Engineer: The target is an HTH gntR-type domain-containing protein from Actinomycetes: MSDTEAPMSKADYVYHRLSREIRNAEIPGGTPLRATAVAERLGVSITPVREAFRRLERDRLISYERHHGATVIDLSDEALLEFYQVRAAVEGLGARLAAAVITRAELDQLWRLHESMVDNERKGRHELLGEQSRRLHLTITDIGGPAFLGAHVRSLHDSYPVPEGASLWLDPDAAKNHLAAHEQLCRALQVGDGHTAERIMVEHIEFSGGYRLGRRGPA

The starting nanobody is: QVQLVESGGGLVQAGGSLRLSCAASGNIRGFINSGWYRQTPGSQRELVATIFRGLRVSAGNTNYVDSVKGRFTISGDNAKNTVYLQMSSLKPEDTAVYYCNLLALPRGSRKVGRYWGQGTQVTVSS

Predicted complex (target, then binder):
Amino acid sequence: MSDTEAPMSKADYVYHRLSREIRNAEIPGGTPLRATAVAERLGVSITPVREAFRRLERDRLISYERHHGATVIDLSDEALLEFYQVRAAVEGLGARLAAAVITRAELDQLWRLHESMVDNERKGRHELLGEQSRRLHLTITDIGGPAFLGAHVRSLHDSYPVPEGASLWLDPDAAKNHLAAHEQLCRALQVGDGHTAERIMVEHIEFSGGYRLGRRGPA
Amino acid sequence: QVQLVESGGGLVQAGGSLRLSCAASGNIRGFINSGWYRQTPGSQRELVATIFRGLRVSAGNTNYVDSVKGRFTISGDNAKNTVYLQMSSLKPEDTAVYYCNLLALPRGSRKVGRYWGQGTQVTVSS
């Protein structure tokens, strides 16, 4: 028999409240967060607020600057473009290196993942495609650079602040274009063509960045 | 400074065709997106078509709203810094002001530039 359900902690309350406000842009990026002001606004003591701030920082919704305290993460268009340029460079390298070393079993794993994504797109299960794409990218970079590169790429993906409604995987035309890129990437890996694999991965990630940036500007 | 100038709009009967042009002036060191939006009175601008990664169409670098697929074709000319929208099989529902949009990197700046044209009216009579 499970324990009785505990009430939500004050730190959980603060975390969920602020997380929602940040993700919905009710608190804009770059806004300073003062623990005392948050405590007053939400009617709690300062201790649960500071605990919630640590969780928000772990989740990359806020950042600390030395001597300046917490601020809501602010990815300007320029920062987001830079983020995708960094991803393109490092994941492109991962694809090139993977082409030189990928095994038959690893290639079969990638093809099964790709076929699962195609099936999900056909069945309209678009909500699954983002995580499957992440897994495909991480698998390739882990194969290409298992000592350091894979972990670095995973960290980049974990810090990716994409609002749910901005995912290209929810756009059927963009989703089909991305699946075609994944297929071409797997084919380049299959024949060991590292330069083609790198080029496809770079272009694939640059497309994603352009799509994201285009969706951020209101008319 | 970057400016966009649209042209090619006008009045056309249903089933007809128009070709819109959008010329970008100014020093641009890179293109992120270019494309077309449209707007009717009282509504928000809606996306019509986009080219990613520049002005030249290549495999998999375009996107269209479902209502125009098969009827509209986006293209571009890097030498002229121009994007086009070839509209065919026009319907009265396509009546709108069409706006060119550019997401680009101006020379001498780290800023991402978001540029809009003035709009060109397309009217499709029944």

Analyst: All structures and binding effects here are model predictions, and experiments might show something different.

Engineer: Numbering sequentially along each chain, what comes of the binder mutations I to P at position 32 in CDR1 and L to V at position 103 in CDR3?

Analyst: They are predicted to weaken binding greatly. In the starting design, our reference, I32 rests against target L81 and L213, and L103 also meets L213. The mutant cannot be placed reliably, but both substitutions may thin this hydrophobic cluster.

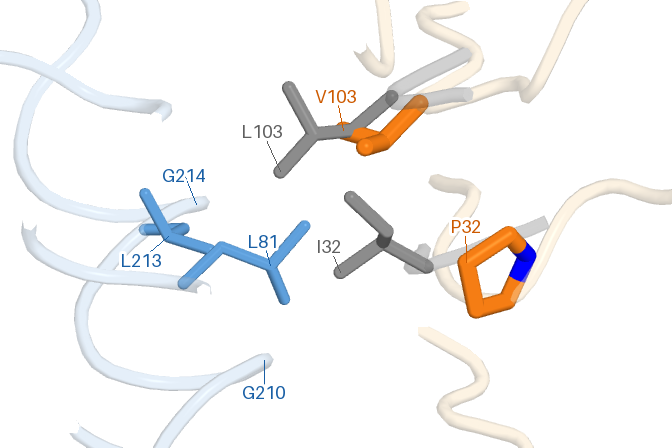
I to P at position 32 and L to V at position 103, overlaid on the reference pose near target L81 and L213, with old side chains gray, new ones orange and target residues blue. Dashes in these pictures mark polar contacts in a single prediction; a bond that most other predictions lack is treated as absent in the text.

Engineer: What about R to T at position 56 in CDR2, with V to I at position 112 and R to H at position 114 in CDR3?

Analyst: By the model, this mutant is less likely to bind. R56 has no stable contact, V112 lies against target D77 and E78, and R114 forms a salt bridge with D77. The new contacts are uncertain, though a shorter, mostly neutral histidine would probably lose that bridge.

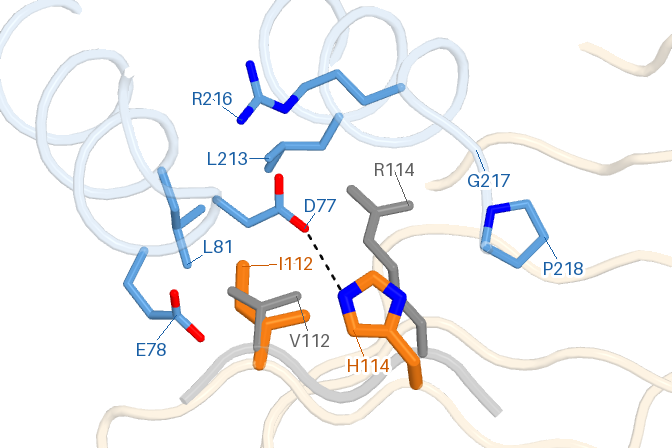
V to I at position 112 and R to H at position 114, near target D77, E78 and L213.

Engineer: And I to V at position 28 in CDR1, R to Q at position 53 in CDR2 and R to Y at position 114?

Analyst: The combination is predicted to be very damaging. I28 makes no lasting contact, whereas R53 leans on target E203 and R114 pairs with target D77. Removing two positive charges beside acidic residues may matter, but there is no dependable pose to confirm it.

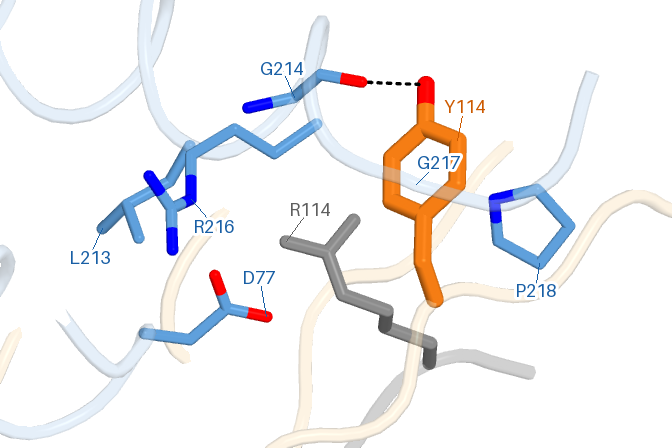
R to Y at position 114, near target D77, L213 and R216.

Engineer: Suppose I to P at position 32 comes with K to W at position 111 and V to P at position 112 in CDR3?

Analyst: The modelled interface deteriorates sharply. K111 only grazes target E78, but the backbone of V112 hydrogen-bonds to it. Proline restricts the backbone and lacks an amide hydrogen, so it could disturb either loop. How the mutant sits is unresolved.

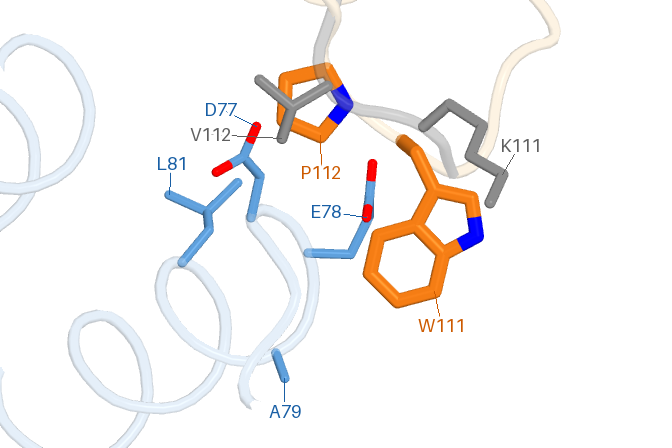
V to P at position 112 and K to W at position 111, overlaid on the reference pose near target D77 and E78.

Engineer: How do F to L at position 52 in CDR2 and V to K at position 112 fare?

Analyst: They are predicted to be tolerated, with no clear gain, so the reference stays. Like phenylalanine, L52 covers target F207, G210 and Y211. K112 trades valine's contacts with target E78 for a salt bridge to D77, packing against L213 and A219, and a hydrogen bond to the G217 backbone. The binder shifts, and its R114 loses the D77 bridge, L103 leaves target L213, and N63 stops hydrogen-bonding to target D171. Gains and losses seem to cancel.

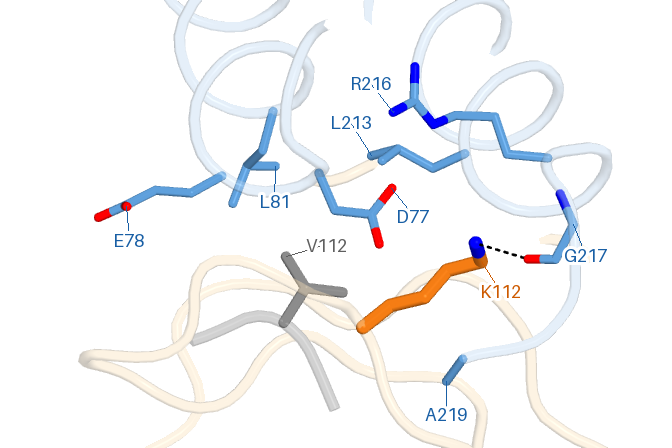
V to K at position 112, near target D77, E78 and L213.

Engineer: Take I to A at position 32, F to V at position 52 and L to F at position 103.

Analyst: Binding becomes far less likely, by the model. All three original residues make nonpolar contacts, and their replacements cannot be located with confidence. Alanine and valine may leave gaps at target L81 and F207, while phenylalanine may crowd L213.

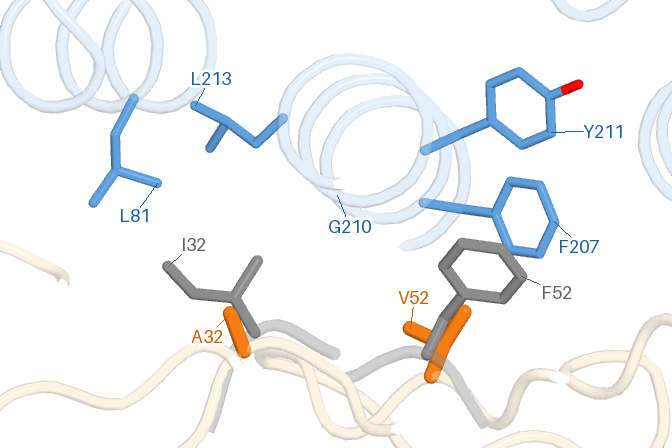
F to V at position 52 and I to A at position 32, overlaid on the reference pose near target L81, F207 and Y211.

Engineer: What of I to Y at position 32, K to R at position 111 and R to S at position 114?

Analyst: That set is predicted to be very harmful. No convincing pose emerges, but serine is probably too short to replace arginine at target D77, and tyrosine may fit poorly between target L81 and L213.

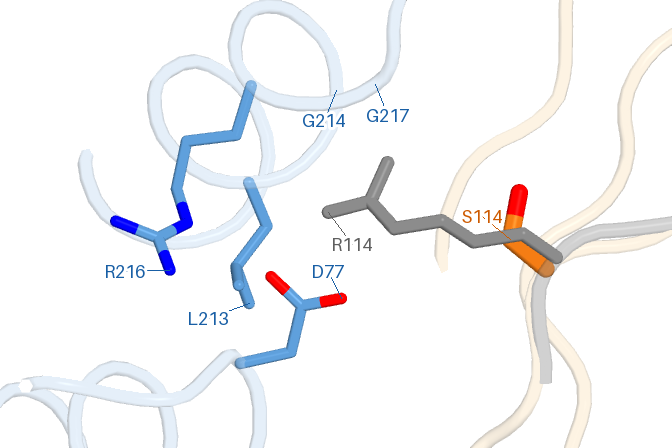
R to S at position 114, overlaid on the reference pose near target D77 and L213.

Engineer: And N to L at position 33 in CDR1, V to Y at position 112 and R to N at position 114?

Analyst: Predicted binding weakens severely. N33 hydrogen-bonds to the backbone of target G210, which a leucine side chain cannot do, and N114 has no charge to offer target D77. With the mutant's placement uncertain, either loss or the bulky tyrosine could be responsible.

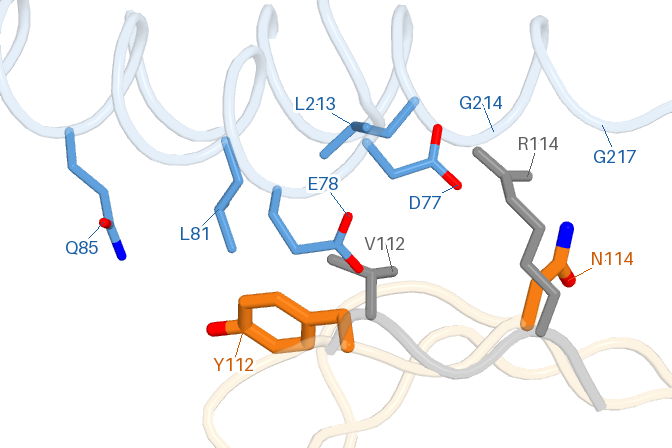
R to N at position 114 and V to Y at position 112, overlaid on the reference pose near target D77, E78 and L81.

Engineer: What happens with R to Y at position 53 and, in CDR3, R to E at position 110?

Analyst: The model makes this mutant much less likely to bind. R53 contacts target E203, and R110 brushes target E78. The new contacts are unknown, although a more negative binder may suit these acidic patches poorly.

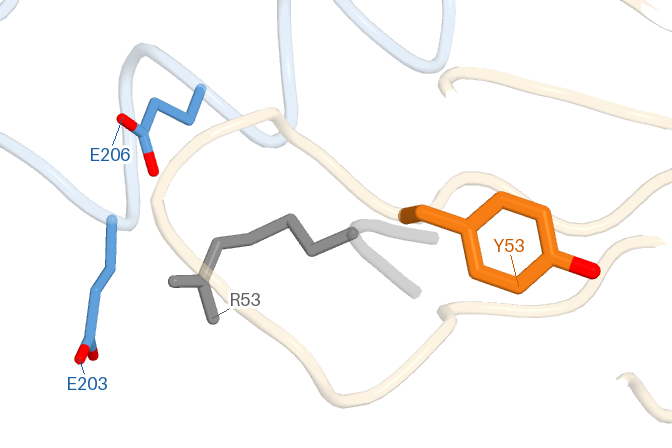
R to Y at position 53, near target E203 and E206.

Engineer: Consider F to P at position 52, R to K at position 110 and K to R at position 111.

Analyst: Together they are predicted to be damaging. The CDR3 swaps keep their charge at positions that hardly reach target E78. Losing the ring against target F207 and Y211 seems the likelier cause, though the mutant has no trustworthy pose.

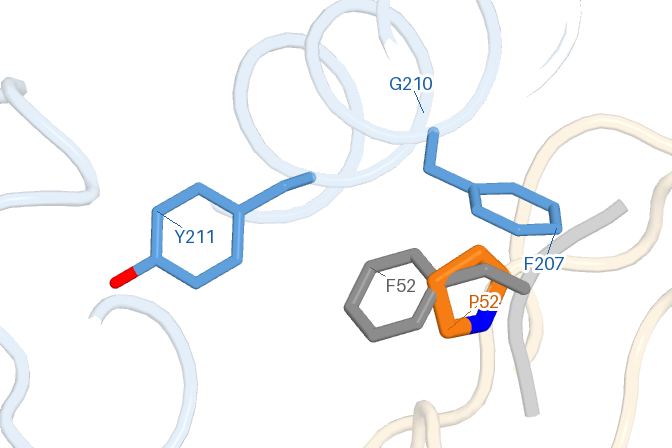
F to P at position 52, near target F207, G210 and Y211.

Engineer: How about I to W at position 32 with V to L at position 112?

Analyst: A large weakening of binding is predicted. Both side chains grow, and they may not fit where I32 meets target L81 and L213 and V112 meets target D77 and E78. The new arrangement is too uncertain to tell.

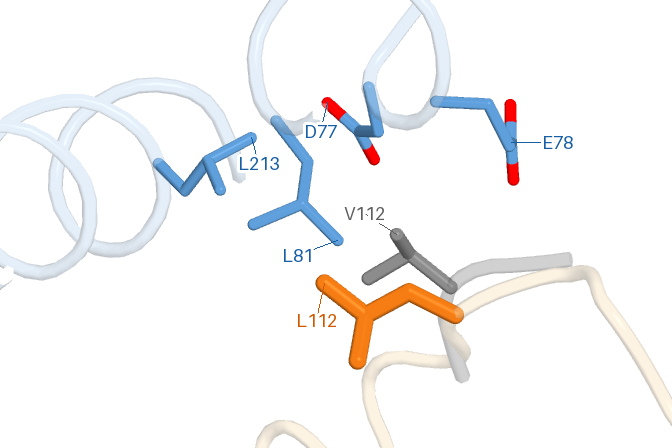
V to L at position 112, overlaid on the reference pose near target D77 and E78.

Engineer: Within CDR2, what about F to Y at position 52, R to N at position 53 and R to T at position 56?

Analyst: The modelled interface improves, and this mutant becomes the reference. Y52 keeps the packing against target F207, G210 and Y211. N53 gives up arginine's contact with target E203 and only skims the surface, while binder V57 now meets E203 and F207. T56 gains packing and hydrogen bonds to target E206 through backbone and side chain. That plausibly helps, but the same threonine appeared in an earlier, poorer mutant, so its companions matter.

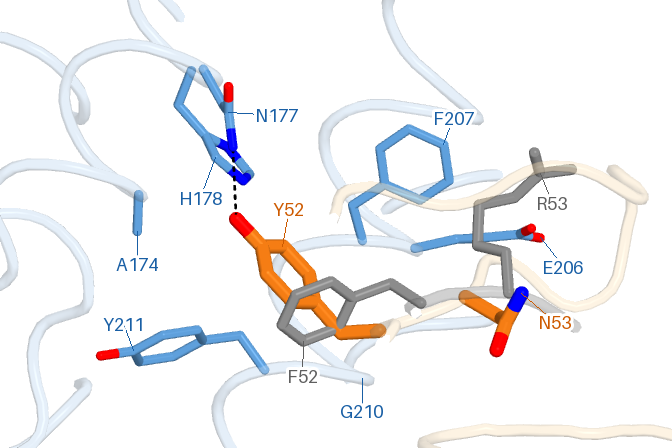
F to Y at position 52 and R to N at position 53, near target E206, F207 and Y211.

Engineer: From there, what do G to V at position 54 and T to Y at position 56 do in CDR2?

Analyst: They are predicted to be harmful, so neither is kept. V54 presses against target E206, which glycine scarcely reached, but Y56 exchanges threonine's E206 hydrogen bonds for one to target Q85. Binder V57 also leaves target F207. Nonpolar packing seems a poor substitute for hydrogen bonds to that carboxylate.

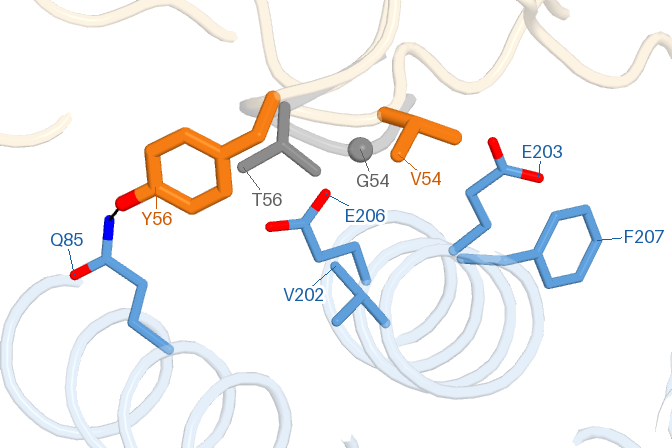
T to Y at position 56 and G to V at position 54, near target Q85, E206 and F207.

Engineer: And G to S at position 54 with V to T at position 57, in the same loop?

Analyst: This pair is predicted to strengthen binding greatly, and both carry into the reference. S54 hydrogen-bonds to target E206 and rests against E203. T57, similar to valine in shape, keeps the E203 contact and adds a hydrogen bond, though it no longer lies against F207. Binder T56 moves its packing from target E206 to V202, and binder A59 reaches E203. Small hydroxyl side chains appear to suit these glutamates, but neither mutation can be credited alone.

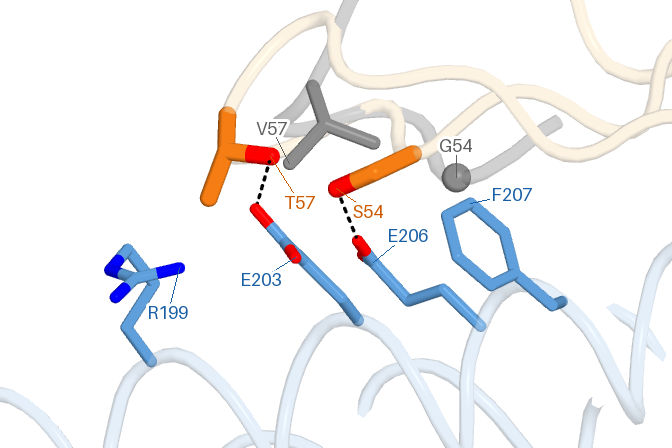
V to T at position 57 and G to S at position 54, near target E203 and E206.

Engineer: What follows from S to F at position 54 and R to K at position 114?

Analyst: The modelled interface deteriorates badly, leaving the reference unchanged. Phenylalanine cannot supply serine's hydrogen bond to target E206. Lysine stays positive but may not span target D77 and the L213 backbone as arginine does. Without a reliable pose, both explanations are tentative.

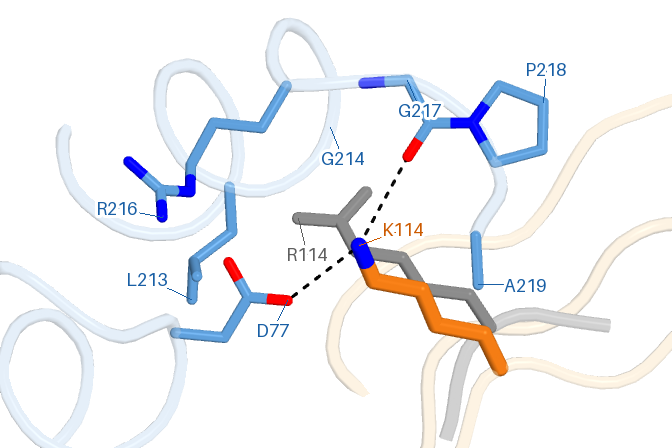
R to K at position 114, near target D77, L213 and R216.

Engineer: Which design is best overall?

Analyst: The one carrying Y52, N53, S54, T56 and T57. By the model it is far more likely to bind than the start, with moderate confidence in its interface: QVQLVESGGGLVQAGGSLRLSCAASGNIRGFINSGWYRQTPGSQRELVATIYNSLTTSAGNTNYVDSVKGRFTISGDNAKNTVYLQMSSLKPEDTAVYYCNLLALPRGSRKVGRYWGQGTQVTVSS

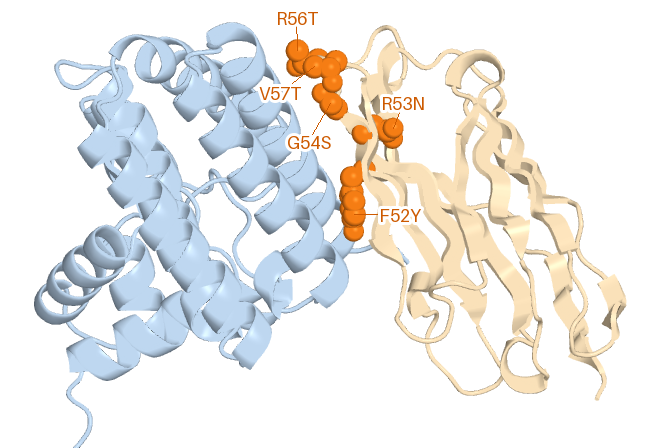
The final complex, with the target pale blue, the binder pale orange and side chains that differ from the start as orange spheres.

Engineer: What does this target want from a binder?

Analyst: The predictions favor small hydroxyl side chains at binder positions 54, 56 and 57, hydrogen-bonding to target E203 and E206. Position 52 suits an aromatic ring against target F207, G210 and Y211, with leucine tolerated in one combination. They also favor keeping aliphatic I32, L103 and L105 on the target's L81 and L213 patch, N33 at the backbone of target G210, V112 beside target D77 and E78, and R114 paired with D77.

They disfavor proline in these loops, large size changes at position 32, bulky residues at 54 and 56, and replacing R114. Every mutant combines mutations, so these preferences for individual positions remain inferences.